Mutations in an antibody Fv against the RGS domain of sorting nexin-14

Target, the RGS domain of human sorting nexin-14 (residues unprefixed): ELKQIREQQDLLFRFMNFLKQEGAVHVLQFCLTVEEFNDRILRPELSNDEMLSLHEELQKIYKTYCLDESIDKIRFDPFIVEEIQRIAEGPYIDVVKLQTMRCLFEAYEHVLSLLENVFTPMFCHSDEYFRQL

Starting Fv (heavy chain H:, light chain L:, each numbered sequentially): VH: QVQLVQSGAEVKKPGASVKVSCKASGYTFTDYYIHWVRQAPGQGLEWVGWIDPESGETFYAQKFRGRVTMTRDTSISTAYMELSRLRSDDTAVYYCARSNYPNFGPYFDYWGRGTLVTVSS VL: QAVLTQPPSVSGAPGQRVTISCTGSSSNVGFVNYVHWYQQLPGTAPKLLIYGNNKRPSGVPDRFSGSKSGTSASLAITGLQAEDEADYYCQSGDYRSEPAVFGGGTQLTVL

This is the structural model for those sequences.
């Protein structure tokens, strides 16, 4: 179901509009951001420029989704936030450790579960979905 | 330079056990997962399982549960795979390979040369 | 269990383009599940050729490329050379089942 939404650009735009109406578009944005981050960090060897860039991106992720003052905060397990914080606030060269750490996967799975089990069913019963059809 | 050096070939009888070793060098052993993959003569690749060298946590393919045990010794950067109650169809080359986090798209960037295990009566 | 289906063999002449398909069940080639490719020369261990659907590690020529669409993935080899004669495996997995599953392998013959 969520796979079908993500594979069709028009349907994905409607899902994003639905999430905006529900005040939850940041949930999908986090999911897509982490997928893109993971694509970049998968590289077996990272250059120094890549490590700097990925560290800056991780800092943005931490600020946007983990900090209490952010309007887009997602309530992750504190252990996950602590692990992300440790890398984001540490030296940029430590970003490579994320290749083998659980924290981003567990944050991603949390968000993916929300999208699959909460928001996708709501969307499929919404006016936004049926307007498409 | 990342290397995975495996123990030498083994010949075993049915019902015996074999323990294959995989010594890592050129990287921090506890930072990467170790997987075991086997290949019977003339056949394709078959995944056996993984171990996290840091915690010792393991995960085995369903086919091997109950017969395989994966361990490691972090003091010598070495992973082990033990397969018990050997059968003739366990004859294969057994590879170790390292990976990123196994639940988020694992791939195997470095492989050992393999250890031939022959099970014959 | 998850199954990745590859043709048993493909062939091509030097200089030509060949493709190798990898078709998964609904659970192991799709959303968030990456497909990786390995080359195995005769008598050697597999070597990582493509990771994350379409990325090349250092040292792999750009005539090797990967792609994924839906539940199908493809490895393309252009400018085929005699040294490309090998077995090729796709590999994927699903964290909700088995994290690593290999296709049956494809034997590439250079004519």
């Amino acid at each position: 179901e969520l796979k079908q939404i993500r594979e069709q650009q028009d349907l994905l735009f409607r899902f994003m509009n639905f999430l905006k109406q529900e005040g939850a578009v940041h949930v999908l944005q986090f999911c897509l951001t982490v997928e893109e981050f993971n694509d970049r960090i998968l590289r077996p060897e990272l250059s120094n420029d890549e490590m700097l860039s990925l560290h800056e991106e991780l800092q943005k992720i931490y600020k946007t989704y983990c900090l209490d003052e952010s309007i887009d905060k997602i309530r992750f397990d504190p252990f996950i936030v602590e692990e992300i914080q440790r890398i984001a606030e540490g030296p940029y060269i430590d970003v490579v450790k994320l290749q083998t750490m659980r924290c981003l996967f567990e944050a991603y799975e949390h968000v993916l579960s929300l999208l699959e089990n909460v928001f996708t069913p709501m969307f499929c019963h919404s006016d936004e979905y049926f307007r498409q059809l | 330079q990342v290397q995975l050096v495996q123990s030498g070939a083994e010949v075993k009888k049915p019902g015996a056990s074999v323990k294959v070793s995989c010594k890592a060098s050129g990287y921090t052993f506890t930072d990467y997962y170790i997987h075991w993959v086997r290949q019977a003569p003339g056949q394709g690749l078959e995944w056996v399982g993984w171990i996290d060298p840091e915690s010792g946590e393991t995960f085995y393919a369903q086919k091997f549960r109950g017969r395989v045990t994966m361990t490691r010794d972090t003091s010598i950067s070495t992973a082990y795979m033990e397969l018990s109650r050997l059968r003739s169809d366990d004859t294969a080359v057994y590879y170790c390979a390292r990976s990123n986090y196994p639940n988020f798209g694992p791939y195997f960037d470095y492989w050992g040369r393999g250890t031939l295990v022959t099970v014959s009566s | 269990q998850a199954v990745l289906t590859q043709p048993p063999s493909v062939s091509g002449a030097p200089g030509q383009r060949v493709t190798i398909s990898c078709t998964g069940s609904s659970s192991n080639v799709g959303f968030v599940n990456y497909v990786h490719w390995y080359q195995q020369l005769p008598g050697t261990a597999p070597k990582l050729l493509i990771y994350g659907n379409n990325k090349r590690p250092s040292g792999v020529p750009d005539r090797f490329s990967g792609s994924k669409s839906g539940t199908s993935a493809s490895l393309a080899i252009t400018g085929l050379q005699a040294e490309d004669e090998a077995d090729y495996y796709c590999q994927s997995g699903d964290y909700r089942s088995e994290p690593a599953v290999f296709g049956g392998g494809t034997q590439l013959t250079v004519l």

All structures and binding outcomes described here were predicted computationally rather than measured.

Variant 1. The mutations were V to I at position L:29 and V to L at L:32. L:V29 had no stable target contact, while L:V32 rested against Y108. The pair ranked worse than the starting design, which remained the baseline. No reliable pose emerged to explain why.

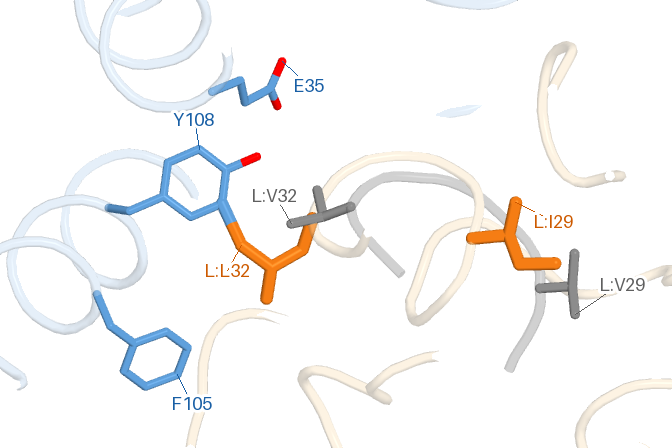
V to I at L:29 and V to L at L:32, with old side chains gray, new ones orange, and target E35, F105 and Y108 blue. Each close-up shows one of several predicted models, with close polar atoms joined by dashes; only those that persist from model to model count as bonds in the text.

Variant 2. N to R at position H:100 accompanied V to L at L:32. H:N100 only grazed L42, Q99 and T100, and L:V32 touched Y108. Predicted affinity was lower, and the pose was uncertain. The leucine shared with variant 1 may have suited this background poorly.

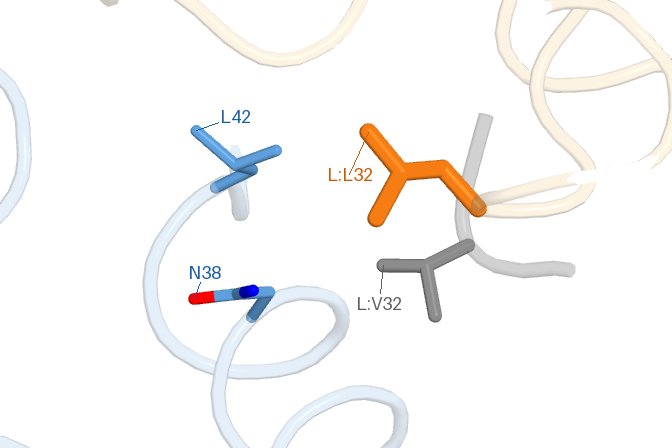
V to L at L:32 with N38 and L42, the old binder overlaid on the new pose.

Variant 3. N to R at position H:100 was paired with P to I at H:102, both in CDR-H3. The asparagine brushed the target, and the proline made no lasting contact. This variant ranked far better and became the baseline. In a shifted pose, H:R100 hydrogen-bonded to Q99 and the V96 backbone, H:I102 formed a backbone-to-backbone bond with Q99, and both lay against T100. H:Y101 traded its Q99 backbone bond for a hydrogen bond to N38. Arginine's reach and the backbone NH gained by replacing proline may both have helped.

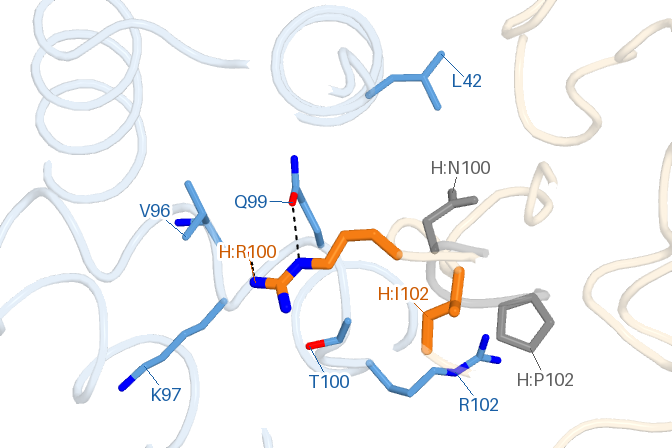
N to R at H:100 and P to I at H:102, with V96, Q99 and T100.

Variant 4. R to H at position H:100 and Y to T at H:101 replaced the arginine bonded to V96 and Q99 and the tyrosine contacting N38 and L42. Predicted affinity was much lower. Both new residues hydrogen-bonded to Q99, but the V96 and N38 bonds disappeared, as did the H:I102 contacts. The shorter side chains probably could not span the same distances.

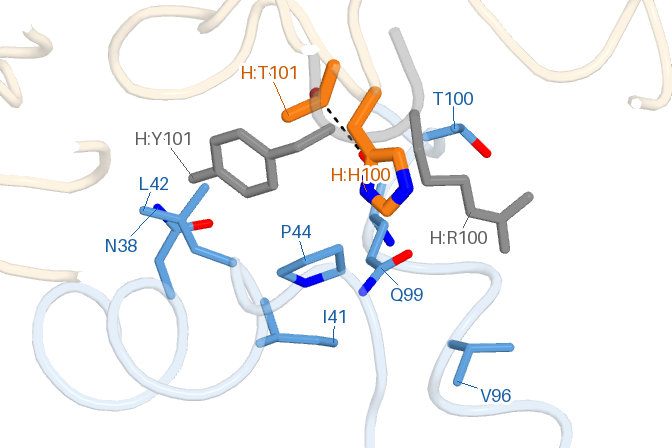
R to H at H:100 and Y to T at H:101, with N38, L42, V96 and Q99.

Variant 5. N to I at position H:103 came with Y to R at L:34. H:N103 bonded to the L98 and M101 backbones and touched F105; L:Y34 bonded to the D39 backbone and touched L42. The pair was predicted to diminish binding greatly. Without a dependable pose, the two effects could not be untangled.

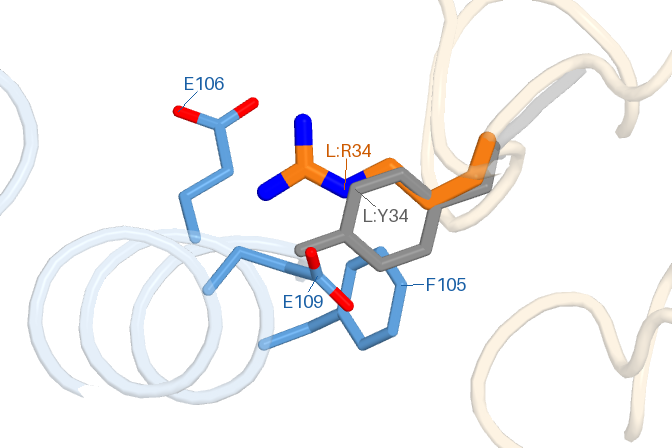
Y to R at L:34 with F105, E106 and E109, the old binder overlaid on the new pose.

Variant 6. R to H at position H:100 and Y to R at L:34 altered the residues contacting V96, Q99 and T100, and D39 and L42, respectively. The variant ranked far worse and could not be placed reliably. Each mutation had appeared in another unfavorable pair, so either could have been responsible.

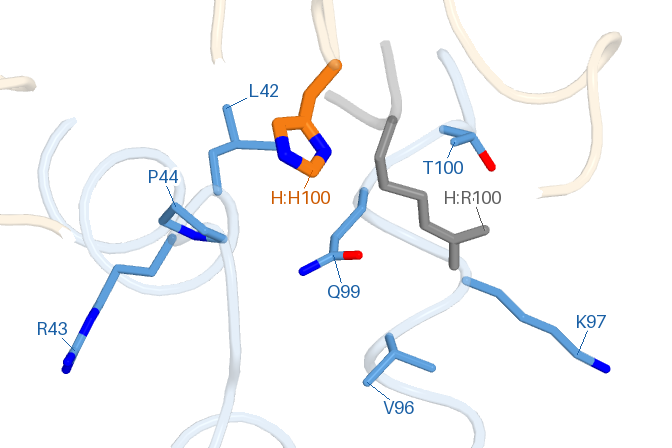
R to H at H:100, with V96, Q99 and T100.

Variant 7. Y to F at position H:101 removed only the hydroxyl from a residue that hydrogen-bonded to N38 and touched L42. Predicted affinity was lower. The phenylalanine lay against L42, R43, P44 and Q99 without the N38 bond, and H:I102 lost its contacts with Q99 and T100. The hydroxyl likely helped hold the loop in register.

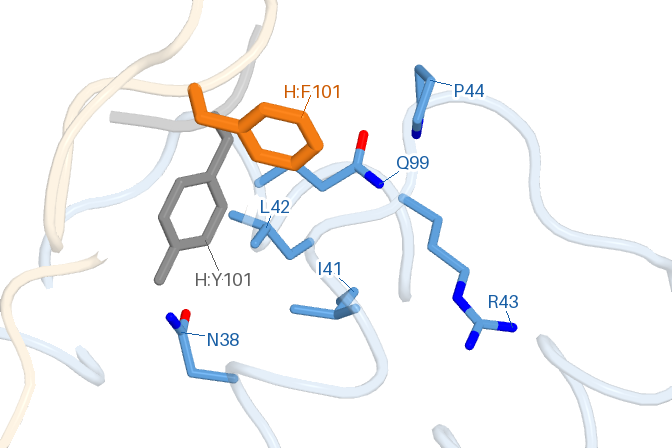
Y to F at H:101, with N38, L42, R43, P44 and Q99.

Variant 8. N to I at position H:103 was made alone, replacing the amide bonded to the L98 and M101 backbones. It probably ranked worse. Isoleucine touched Q99, T100, M101 and F105 but formed neither bond, suggesting that nonpolar contact did not fully replace them.

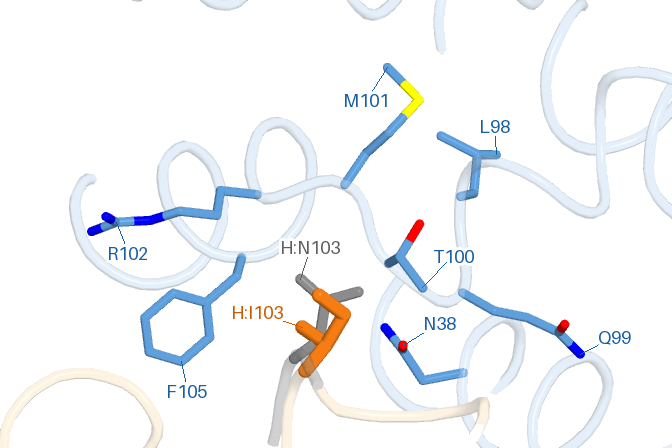
N to I at H:103, with L98, Q99, T100, M101 and F105.

Variant 9. F to S at position L:31 was combined with Y to M at L:51. L:F31 only skimmed E35, whereas the framework residue L:Y51 covered L42, R43 and P44. Predicted affinity was probably lower. Serine made no persistent contact, and methionine retained only P44. Losing the tyrosine's broad ring may have mattered, although that mutation was not isolated.

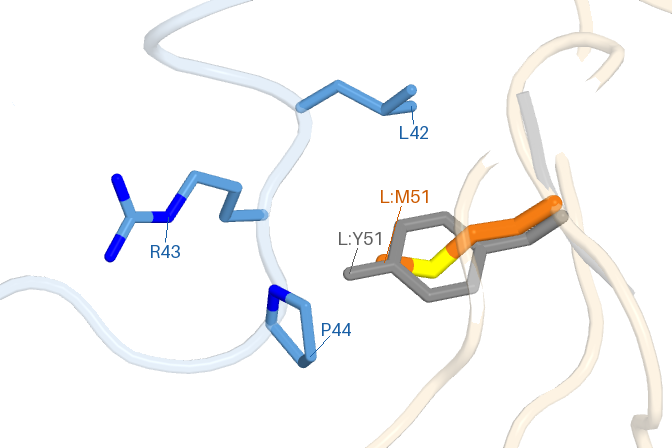
Y to M at L:51, with L42, R43 and P44.

Variant 10. N to E at position L:28 changed a CDR-L1 residue with no consistent target contact. It ranked slightly better and was carried forward. The glutamate also stayed clear of the target, while L:R96 gained contact with F105. The contacts offered no clear explanation.

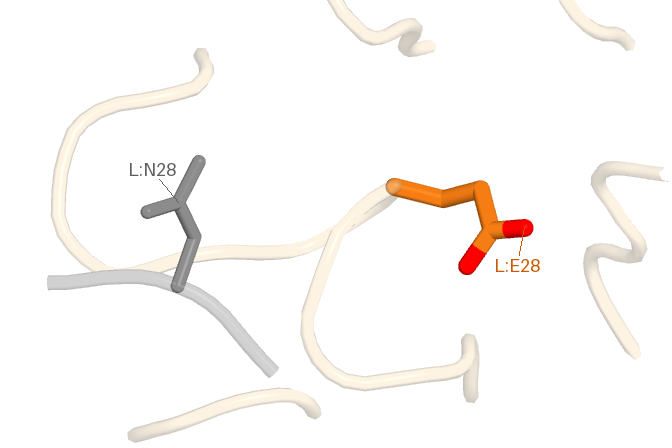
N to E at L:28, the old binder overlaid on the new pose, with no target residue close enough to draw.

Variant 11. R to G at position H:100 and I to P at H:102 replaced two residues that engaged Q99 and T100, the arginine also reaching V96. Predicted affinity was far lower, with no trustworthy pose. Glycine has no side chain and proline no backbone NH, so the hydrogen bonds to this segment were plausibly lost.

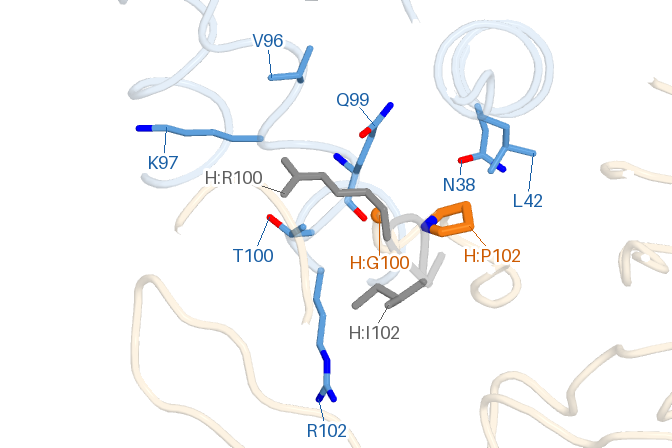
R to G at H:100 and I to P at H:102, with V96, Q99 and T100.

Variant 12. V to I at position L:29 and V to L at L:32 were applied to the current baseline, where L:V29 lacked stable contact and L:V32 touched E35 and Y108. The pair was predicted to boost binding and entered the baseline. L:I29 remained outside the interface, but L:L32 reached F105, Y108, E109 and L112, and L:F31 gained Y108. The same pair had ranked worse in variant 1, so the intervening pose shift may have let the longer leucine fit this largely hydrophobic helical face.

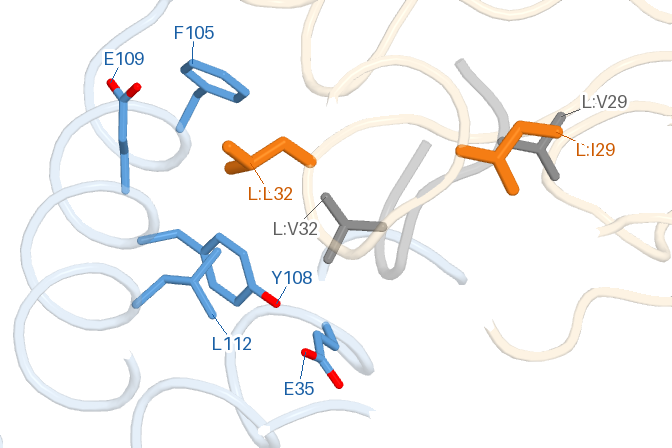
V to I at L:29 and V to L at L:32, with E35, F105, Y108, E109 and L112.

Variant 13. Y to F at position H:101 was repeated, with the tyrosine now bonded to N38 and touching L42 and Q99. It ranked far worse. The ring contacted I41, L42 and Q99, but the N38 bond vanished, along with those from H:R100 to V96 and H:I102 to Q99. As in variant 7, the hydroxyl appeared to support neighboring contacts.

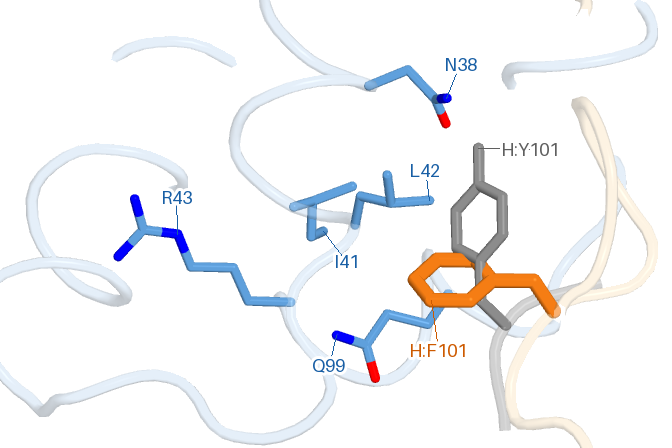
Y to F at H:101, with N38, I41, L42 and Q99.

Variant 14. I to Y at position H:102 accompanied Y to R at L:34. H:I102 engaged Q99 and T100, while L:Y34 hydrogen-bonded to D39 and touched L42. Predicted affinity was much lower, and the pose was unresolved. Every pair containing L:R34 had fared similarly, suggesting that arginine replaced this tyrosine poorly despite the nearby acidic D39.

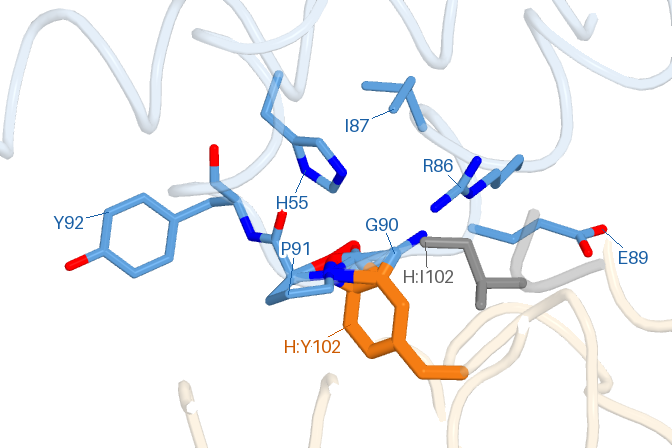
I to Y at H:102 with H55, R86, E89 and Y92, the old binder overlaid on the new pose.

Variant 15. P to T at position H:106 was joined by L to V at L:32. The proline had no sustained contact, and the leucine touched F105, Y108, E109 and L112. The pair was predicted to diminish binding sharply. H:T106 stayed off the target, and valine kept only F105 and Y108. H:Y101 switched its hydrogen bonding from N38 to the I41 and L42 backbones, and H:I102 lost its contacts. A looser CDR-H3, reduced packing at L:32, or both could account for this.

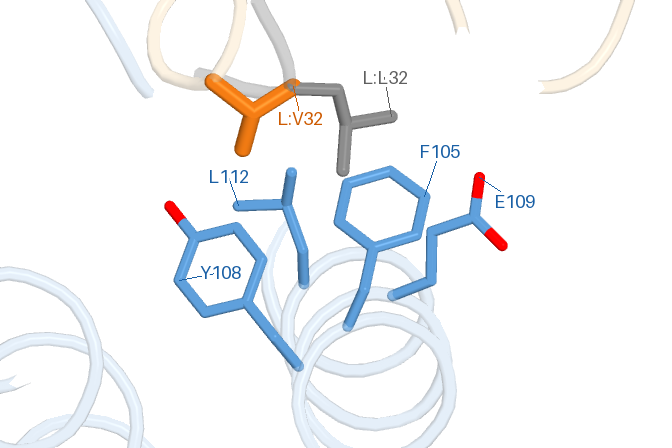
L to V at L:32, with F105, Y108, E109 and L112.

Variant 12 was the best design overall and ranked far better than the start, with a confidently predicted interface. It carried H:R100, H:I102, L:E28, L:I29 and L:L32.

Final sequence: VH: QVQLVQSGAEVKKPGASVKVSCKASGYTFTDYYIHWVRQAPGQGLEWVGWIDPESGETFYAQKFRGRVTMTRDTSISTAYMELSRLRSDDTAVYYCARSRYINFGPYFDYWGRGTLVTVSS VL: QAVLTQPPSVSGAPGQRVTISCTGSSSEIGFLNYVHWYQQLPGTAPKLLIYGNNKRPSGVPDRFSGSKSGTSASLAITGLQAEDEADYYCQSGDYRSEPAVFGGGTQLTVL

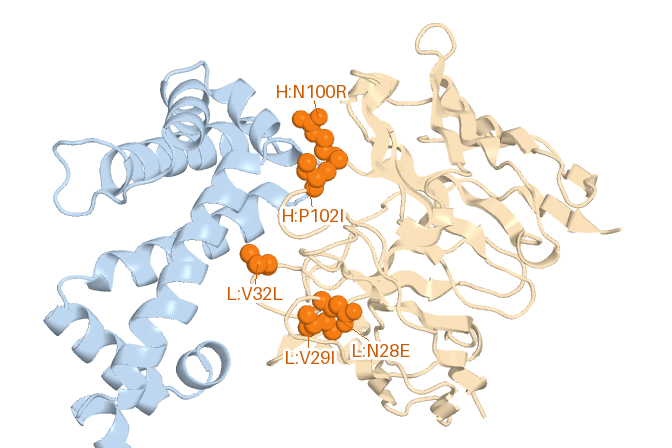
The final complex, with the target pale blue, the binder pale orange, and side chains differing from the start as orange spheres.

For this target, the predictions favored a CDR-H3 that hydrogen-bonded along the V96 to M101 segment. That meant a long donor such as arginine at H:100, a residue with a backbone NH and a side chain able to rest on T100 at H:102, and probably a small amide at H:103. The clearest preference was for tyrosine at H:101, whose hydroxyl reached N38.

Around this core, the favored design placed aromatic or aliphatic side chains at H:104, L:31 and L:32 against the F105, Y108 and L112 face, with leucine at L:32 appearing in a gain only after CDR-H3 had changed. Tyrosines at H:107, L:34 and L:51 surrounded L42, while L:Y34 and L:K55 engaged D39. The predictions argued against removing the H:101 hydroxyl and, on evidence from paired mutations only, against short residues at H:100, proline at H:102 and arginine at L:34.